Shaping a nanobody interface against exodeoxyribonuclease X

The target was exodeoxyribonuclease X from Alicyclobacillus, in a sequence that may represent a single domain. Its site combined a largely hydrophobic helical surface, neighboring strand residues and a loop offering backbone hydrogen bonds.

Target sequence: MRIQDTRFVVLDTETTGLDPTIHRIVDISLVEVSKNGIRPLYQTLVNPQQTIPPEASEVHHITNRQVKDKPTWKEVWPTILTHIQDAVRVAHNAKFDRSFLPETHRPWICS

Starting nanobody: QVQLVESVGGLVQPGDSLRLSCAASGPTAGLYSIAWFRQVPGKEREFVSHISVDGTANYADSVEGRFTISRDSAKRTVYLQMNTLAPEDTAAYYCAALPFFGFGYLEEDAYDSWGQGTLVTVSS

The predicted pose of the binder on its target:
């Protein structure tokens, strides 16, 4: 497999807060990065099944009203898998990138 | 889509050690974080430990310092080393899989897949 044919996927999430023990995802976006540039793959709001605190909404501008009728993370995950299961590398944004990568070699992209 | 199989548990004495394993299979198994929960009959299932995809470990206060969770990515297996076992550690132990970026890892309803459970008994 040649490096220039390698498929990279970058994930960016927004959450109800920064504590992974209790906070949930409210937005996820995926982009493909390759020698041909950056291509959007998928984006969705996610129903976190909990209240979004005002502090979080001030950062990402996502409100409880916007997510109440959206799919939950469990419902979204199978679709996420279709985009990342054949990728050589998967990255999260700068804040979480190294904690969640299944592979350690990938370009960093901030949004 | 992830299948989880726990090792056989056991009957041990107070102060003994025991290691449990959780083998994950499926083409996307490497994209899940893994946790251990335990349940005493008649009580709610409680969190024991969690290990992220990158290997970051977290523990319940009741087991911190005694239990160690680790991950062998090549074998797709997560281990729970349980040292200094006490009678209060007697429970059915379950491994569970949480999708990549798994927030809410203390909460049972966040987990996609569960093993069948394995009994650990600590007696005198």
């Amino acid at each position: 497999m040649r490096i220039q044919d390698t498929r990279f996927v970058v994930l960016d999430t927004e959450t109800t807060g920064l504590d992974p023990t209790i906070h949930r995802i409210v937005d996820i976006s995926l982009v493909e990065v390759s020698k041909n540039g950056i291509r959007p793959l998928y984006q969705t709001l996610v129903n976190p099944q909990q209240t979004i605190p005002p502090e979080a909404s001030e950062v990402h501008h996502i409100t409880n009203r916007q997510v109440k009728d959206k799919p939950t993370w469990k419902e979204v995950w199978p679709t996420i898998l279709t985009h990342i299961q054949d990728a050589v590398r998967v990255a999260h944004n700068a804040k979480f990138d190294r904690s969640f990568l299944p592979e350690t070699h990938r370009p960093w992209i901030c949004s | 889509q992830v299948q989880l199989v726990e090792s056989v548990g056991g009957l041990v004495q107070p102060g003994d050690s025991l290691r449990l394993s959780c083998a994950a299979s499926g083409p996307t198994a490497g994209l899940y974080s893994i946790a251990w929960f335990r349940q005493v009959p008649g009580k709610e299932r409680e969190f024991v430990s969690h290990i992220s995809v990158d290997g970051t470990a977290n523990y319940a206060d009741s087991v911190e310092g005694r239990f160690t969770i680790s991950r062998d990515s090549a074998k797709r297996t997560v281990y729970l080393q349980m040292n200094t076992l006490a009678p209060e550690d007697t429970a059915a132990y379950y491994c569970a899989a949480l999708p990549f970026f798994g927030f809410g890892y203390l909460e049972e309803d966040a987990y996609d897949s569960w093993g069948q459970g394995t009994l650990v008994t600590v007696s005198s």

None of these nanobodies was made or assayed, and all structures and outcomes were computed. Residues are numbered sequentially along each chain, without an antibody numbering scheme.

At the start, the nanobody's CDR1 residues T28, L31 and Y32 lay against target L81, I84 and W77, respectively. In CDR3, F100 and F101 reached the strands around target L11, residues 103 to 106 followed the target loop around P20, and E107 and D109 formed salt bridges with target R24. Each round altered the template, meaning the best design so far, and was judged against it.

Round 1 introduced F101W, and predicted affinity fell. The binder's phenylalanine had rested among target L11, T13, I25 and H92, whereas the tryptophan variant could not be placed reliably. The larger ring may have been hard to accommodate, but there were no dependable contacts to confirm this.

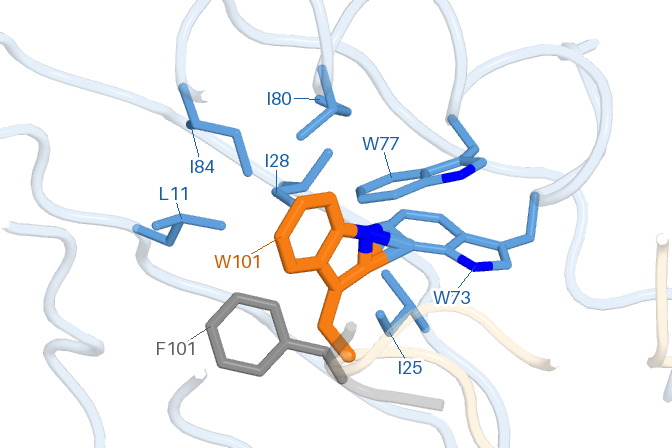
F101W near target L11, I25, W73 and W77, with the old side chain in gray, the new one in orange and target residues in blue. The close-ups each come from a single predicted structure, whose polar contacts are dashed; only those that persist from model to model count as bonds in the text.

In round 2, F100G was favored by the calculation and entered the template. The binder gave up packing against target L11, W77, V90 and P102, leaving a glycine that only grazed W73 and W77. However, the nanobody repositioned, bringing its L31 onto target L81 and its F101 onto target W77. A side chain with extensive contacts of its own may thus have kept its neighbors from a better fit.

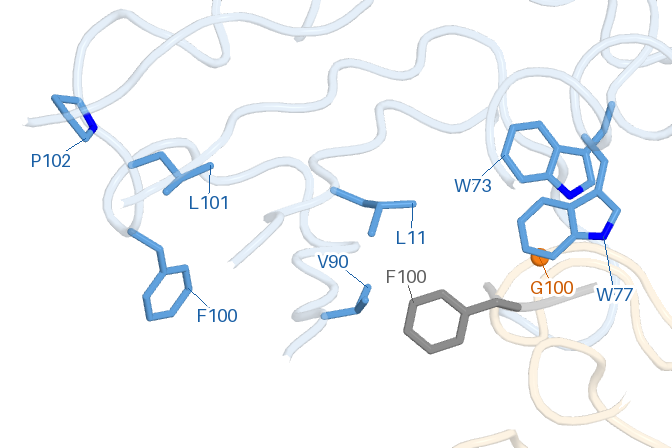
F100G beside target L11, W73, W77, V90 and P102.

Round 3 paired L106G with Y111A; predicted affinity rose, and both were kept. Binder position 106 stopped packing against target T21 and I22 but retained its backbone hydrogen bond with T21, while position 111 retained its backbone bond to target K74. Elsewhere some packing was lost, but binder P99 met K74 and E107 regained its salt bridge with target R24. Both large side chains appeared dispensable where the backbone did the bonding.

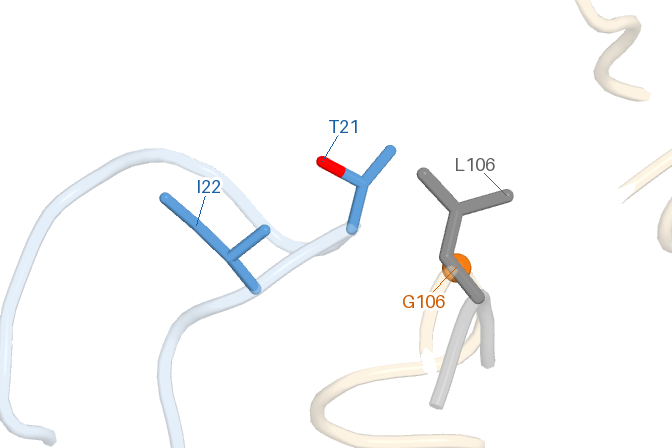
L106G beside target T21 and I22.

G104W and Y105I, combined in round 4, were disfavored. Binder G104 had made backbone hydrogen bonds with target P20 and H23; tryptophan lost these and leaned on R24. Isoleucine at 105 still touched target T21 but lacked the tyrosine's backbone bonds with P20 and T21, and the binder moved. Side-chain packing seemed a poor substitute for backbone pairing along this loop.

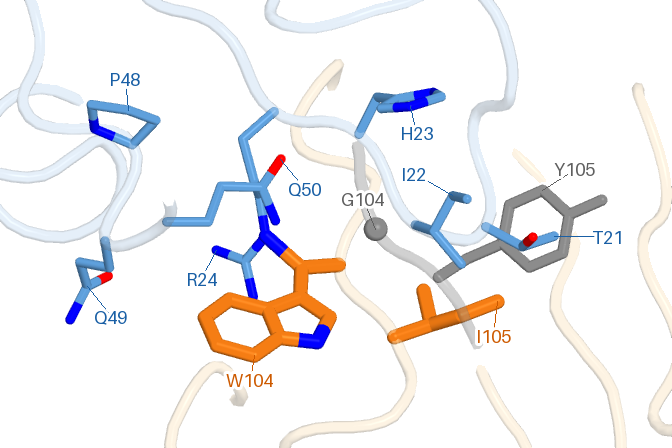
G104W and Y105I with target T21, I22, H23 and R24.

With G100P in round 5, predicted affinity fell. Proline packed against target W77 and W108, where glycine had made little contact, yet the binder shifted and its P99 lost a backbone hydrogen bond to target W73 and contact with K74. The rigid ring probably restricted a backbone conformation on which its neighbor relied.

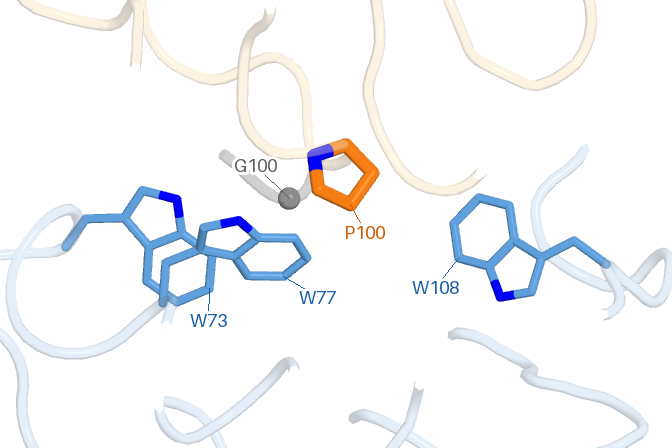
G100P among target W73, W77 and W108.

Round 6 tested F101Y, which left predicted affinity about the same and was not adopted. Tyrosine preserved the contact with target H92 but not that with L11, and binder P99 slipped off target K74. A ring of similar size was apparently tolerated, with no evident benefit from the hydroxyl.

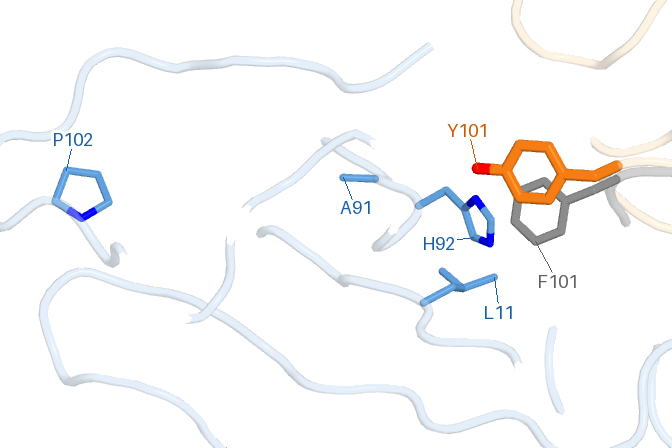
F101Y near target L11, A91, H92 and P102.

The change in round 7 was E107Q, which the calculation favored, so it joined the template. Glutamine stayed against target I22 and replaced the salt bridge to R24 with a hydrogen bond, while binder F101 gained contact with target W108. Since binder D109 also paired with R24, a neutral amide may have served this arginine at a lower cost in shedding water than another carboxylate.

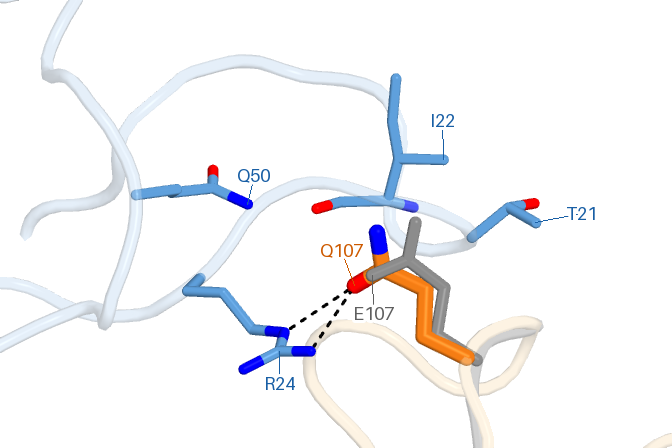
E107Q with target T21, I22, R24 and Q50.

Round 8 combined Y32D and G106Q, and predicted affinity fell sharply. Aspartate still hydrogen-bonded to target W77 but lacked the tyrosine's packing against W77 and L81, and binder L31 lost target I84. Glutamine at 106 kept the backbone bond with target T21 and added packing there. Exchanging a ring for a charge on a hydrophobic surface was the likelier cause, although the changes were not separated.

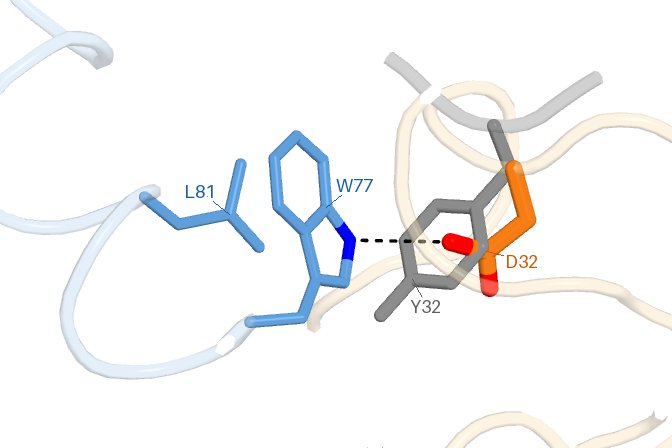
Y32D beside target W77 and L81.

D112R, in round 9, was disfavored by the calculation. The aspartate had scarcely reached target K74, and arginine formed a hydrogen bond to that residue's backbone. Meanwhile binder Y32 lost its hydrogen bond to target W77, and binder F101 its contact with target W108. These more distant losses may have outweighed the local gain.

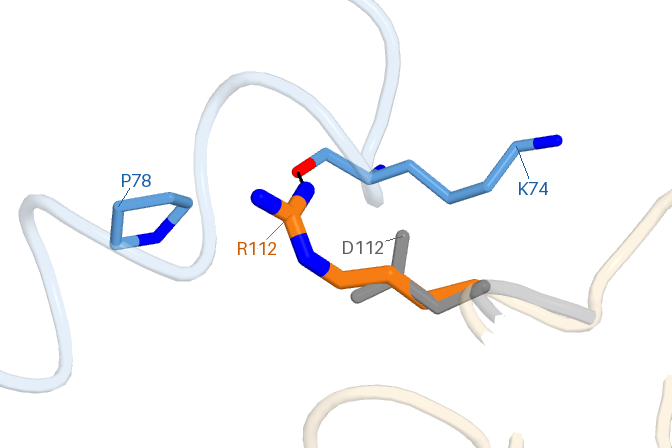
D112R beside target K74 and P78.

In round 10, F101V and G106T together lowered predicted affinity. The binder's phenylalanine had spanned target L11, W73, H92 and W108, whereas valine reached only H92. Threonine added packing and a hydrogen bond at target T21, but the nanobody moved and its Y105 lost backbone pairing with target P20. The short, branched valine plausibly left too much of the ring's space unfilled.

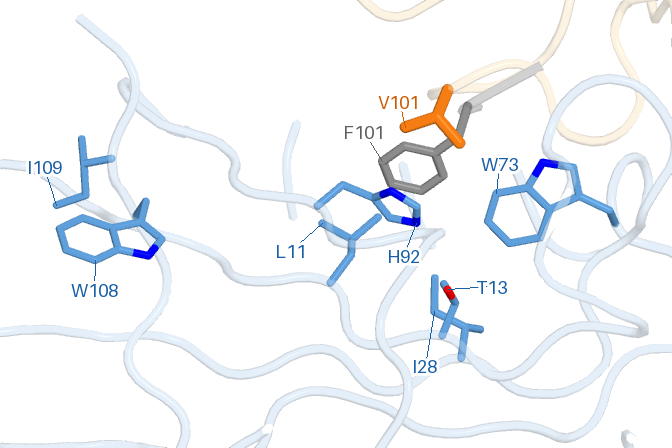
F101V among target L11, W73, H92 and W108.

Round 11 brought Y32H and Q107W, a pair the calculation strongly disfavored. Histidine, like aspartate earlier, held the hydrogen bond to target W77 without packing against W77 or L81. Tryptophan lay against target R24 in place of glutamine's hydrogen bond, and in the altered pose binder G106 lost its bond with target T21. Both replacements of Y32 suggested that its packing mattered, though neither was tested alone.

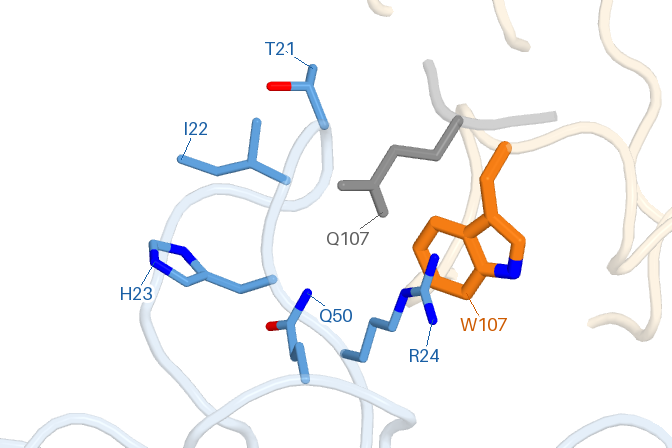
Q107W with target T21, I22, R24 and Q50.

When G100P and F101G were made together in round 12, predicted affinity fell steeply. Proline touched target W77 and made a backbone hydrogen bond to W73, but glycine at 101 had no lasting contact. The binder shifted, and its P99 lost the bond to target W73 and contact with K74. Because proline alone had been less damaging on an earlier template, removing the ring probably added substantially to the loss.

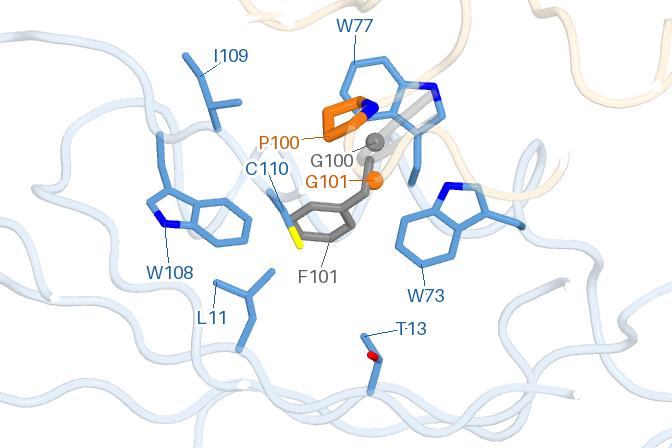
F101G and G100P near target L11, W73, W77 and W108.

Round 13, comprising G100F and F101L, was disfavored. The restored phenylalanine again met target L11, W77 and V90, while leucine at 101 kept only target H92. Binder P99 once more lost its bond to target W73 and contact with K74. A ring at binder position 100 seemed unable to stand in for one at 101.

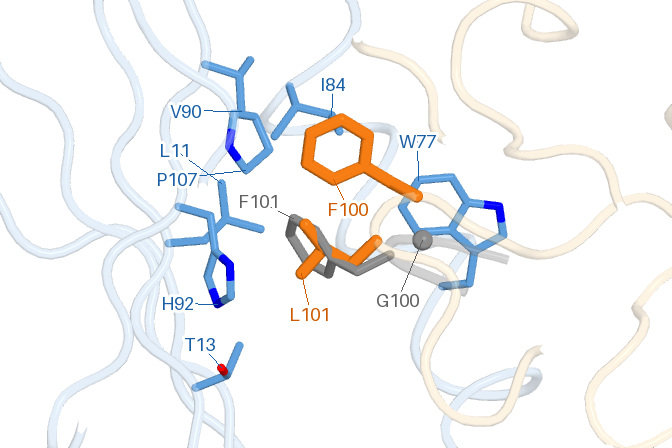
F101L and G100F with target L11, W77, V90 and H92.

T56I and F103I followed in round 14, and predicted affinity fell. Binder position 56, in CDR2, made no persistent contact in either form, which pointed to position 103. There phenylalanine had covered target T13, T15, I25 and W73, whereas isoleucine touched R24 and I25. Its shorter reach and branching close to the backbone may have kept it from the surface around T15.

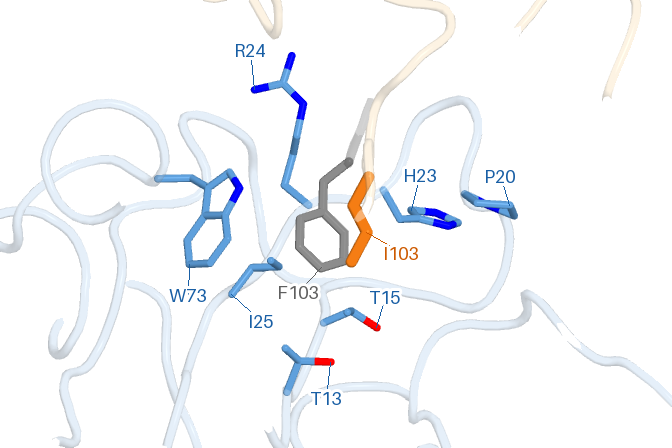
F103I among target T13, T15, R24, I25 and W73.

Round 15 joined T28R to G104N and was disfavored by the calculation. Arginine touched target L81 and Q85 just as threonine had. Asparagine preserved the backbone bonds with target P20 and H23 and added packing against I22 and R24. These local contacts did not explain the result, although binder F101 drew away from target W73 and W108, and binder P99 from target K74.

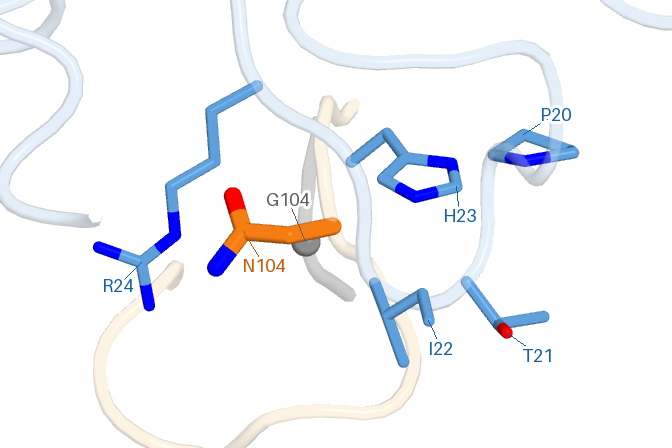
G104N along the target segment from P20 to R24.

In round 16, L31W and D54P raised predicted affinity, giving a new template. Tryptophan retained leucine's contacts with target L81, I84 and Q85 and extended to I109. Proline in CDR2 settled against target W108, whereas aspartate had only brushed I109. The backbone bond to target W73 passed from binder P99 to G100, and binder Y32 lost its bond to target W77. Broader hydrophobic coverage was a plausible reason for the gain, with either change possibly responsible.

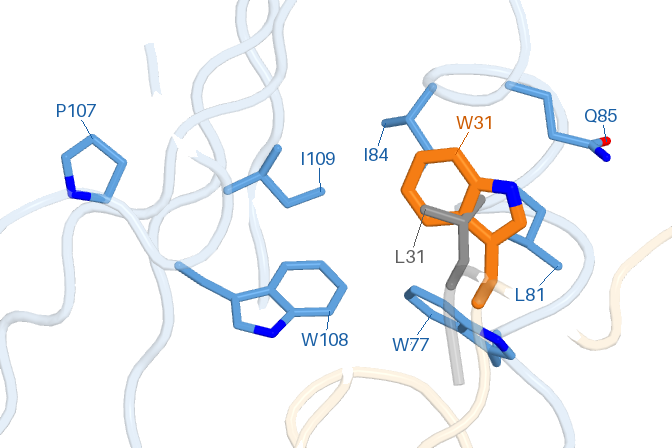
L31W near target L81, I84, Q85 and I109.

Round 17 introduced W31D, P99S and A111Y, and predicted affinity fell. Aspartate formed a salt bridge with target R89 and still touched L81, but gave up I84, Q85 and I109. Serine made a backbone bond to target W73 while losing proline's packing against W73 and K74. With the binder displaced, position 111 no longer bonded to target K74. The new charge pair apparently could not repay these losses.

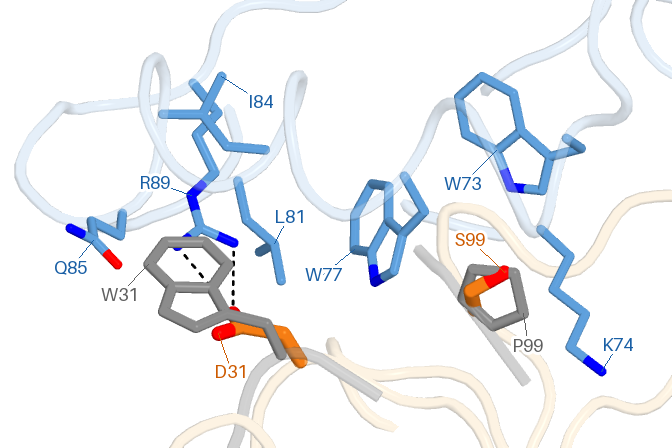
W31D and P99S with target W73, K74, W77, L81 and R89.

W31F, G100E and F103L, made together in round 18, were favored and carried forward. Phenylalanine at 31 exchanged target I109 for W77, glutamate kept glycine's backbone bond to target W73, and leucine covered a smaller patch than its predecessor, at target T15 and P20. As the nanobody resettled, its G102 gained backbone pairing with target I25, its Y32 bonded to target W77 again, and its F101 met that same ring. These gains may have outweighed the loss of binder P99's contact with target K74 and Y105's backbone bond with target T21, but no single change could be credited.

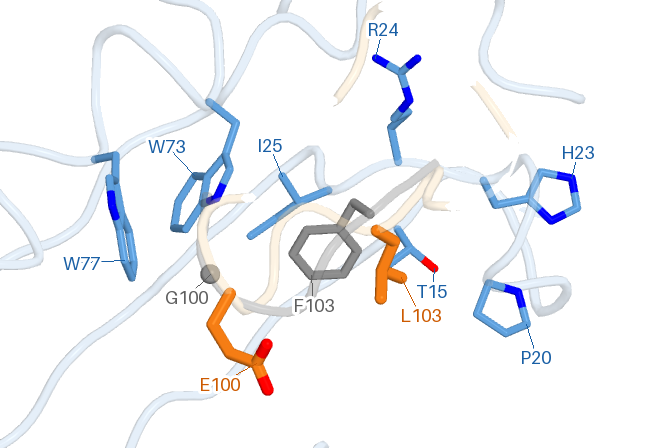
F103L and G100E near target T15, P20, I25, W73 and W77.

The design from round 18 was the best overall, with predicted affinity far above that of the start and a confidently modelled interface. Its net changes were L31F, D54P, F100E, F103L, L106G, E107Q and Y111A.

Final nanobody: QVQLVESVGGLVQPGDSLRLSCAASGPTAGFYSIAWFRQVPGKEREFVSHISVPGTANYADSVEGRFTISRDSAKRTVYLQMNTLAPEDTAAYYCAALPEFGLGYGQEDAADSWGQGTLVTVSS

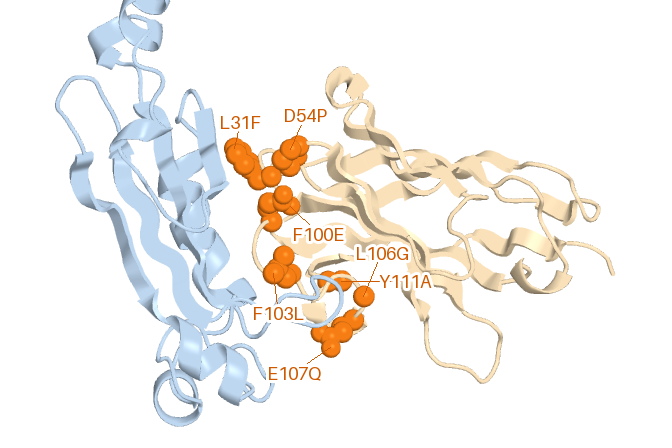
The final complex, with the target in pale blue, the binder in pale orange and side chains that differ from the start as orange spheres.

Taken together, the predictions favored a binder that covered the target's hydrophobic surface with rings. Binder position 101 called for a phenylalanine-sized aromatic near target L11, W73 and H92: tyrosine was tolerated, whereas tryptophan and all designs with smaller residues were disfavored. Along target W73, W77, L81 and I84, the favored designs carried P99, Y32 and a large hydrophobic residue at 31. Designs with aspartate at 31 or 32, or histidine at 32, fared worse, though always alongside other changes. Position 100 did best without side-chain packing of its own, as glycine or, in combination, glutamate; phenylalanine and proline were the residues to avoid.

Along the target loop from P20 to I25, the predictions favored backbone pairing through binder G102, G104, Y105 and G106, and no design with a larger residue at 104 or 106 improved on glycine. Binder position 103 suited a hydrophobic side chain that reached target T15, as phenylalanine and leucine did and isoleucine did not. Target R24 was best met by neutral Q107 beside charged D109, and a small residue at binder position 111 sufficed for the backbone bond to target K74. Throughout, an added contact was no guarantee of higher predicted affinity, and each change had to be judged by its effect on the whole interface.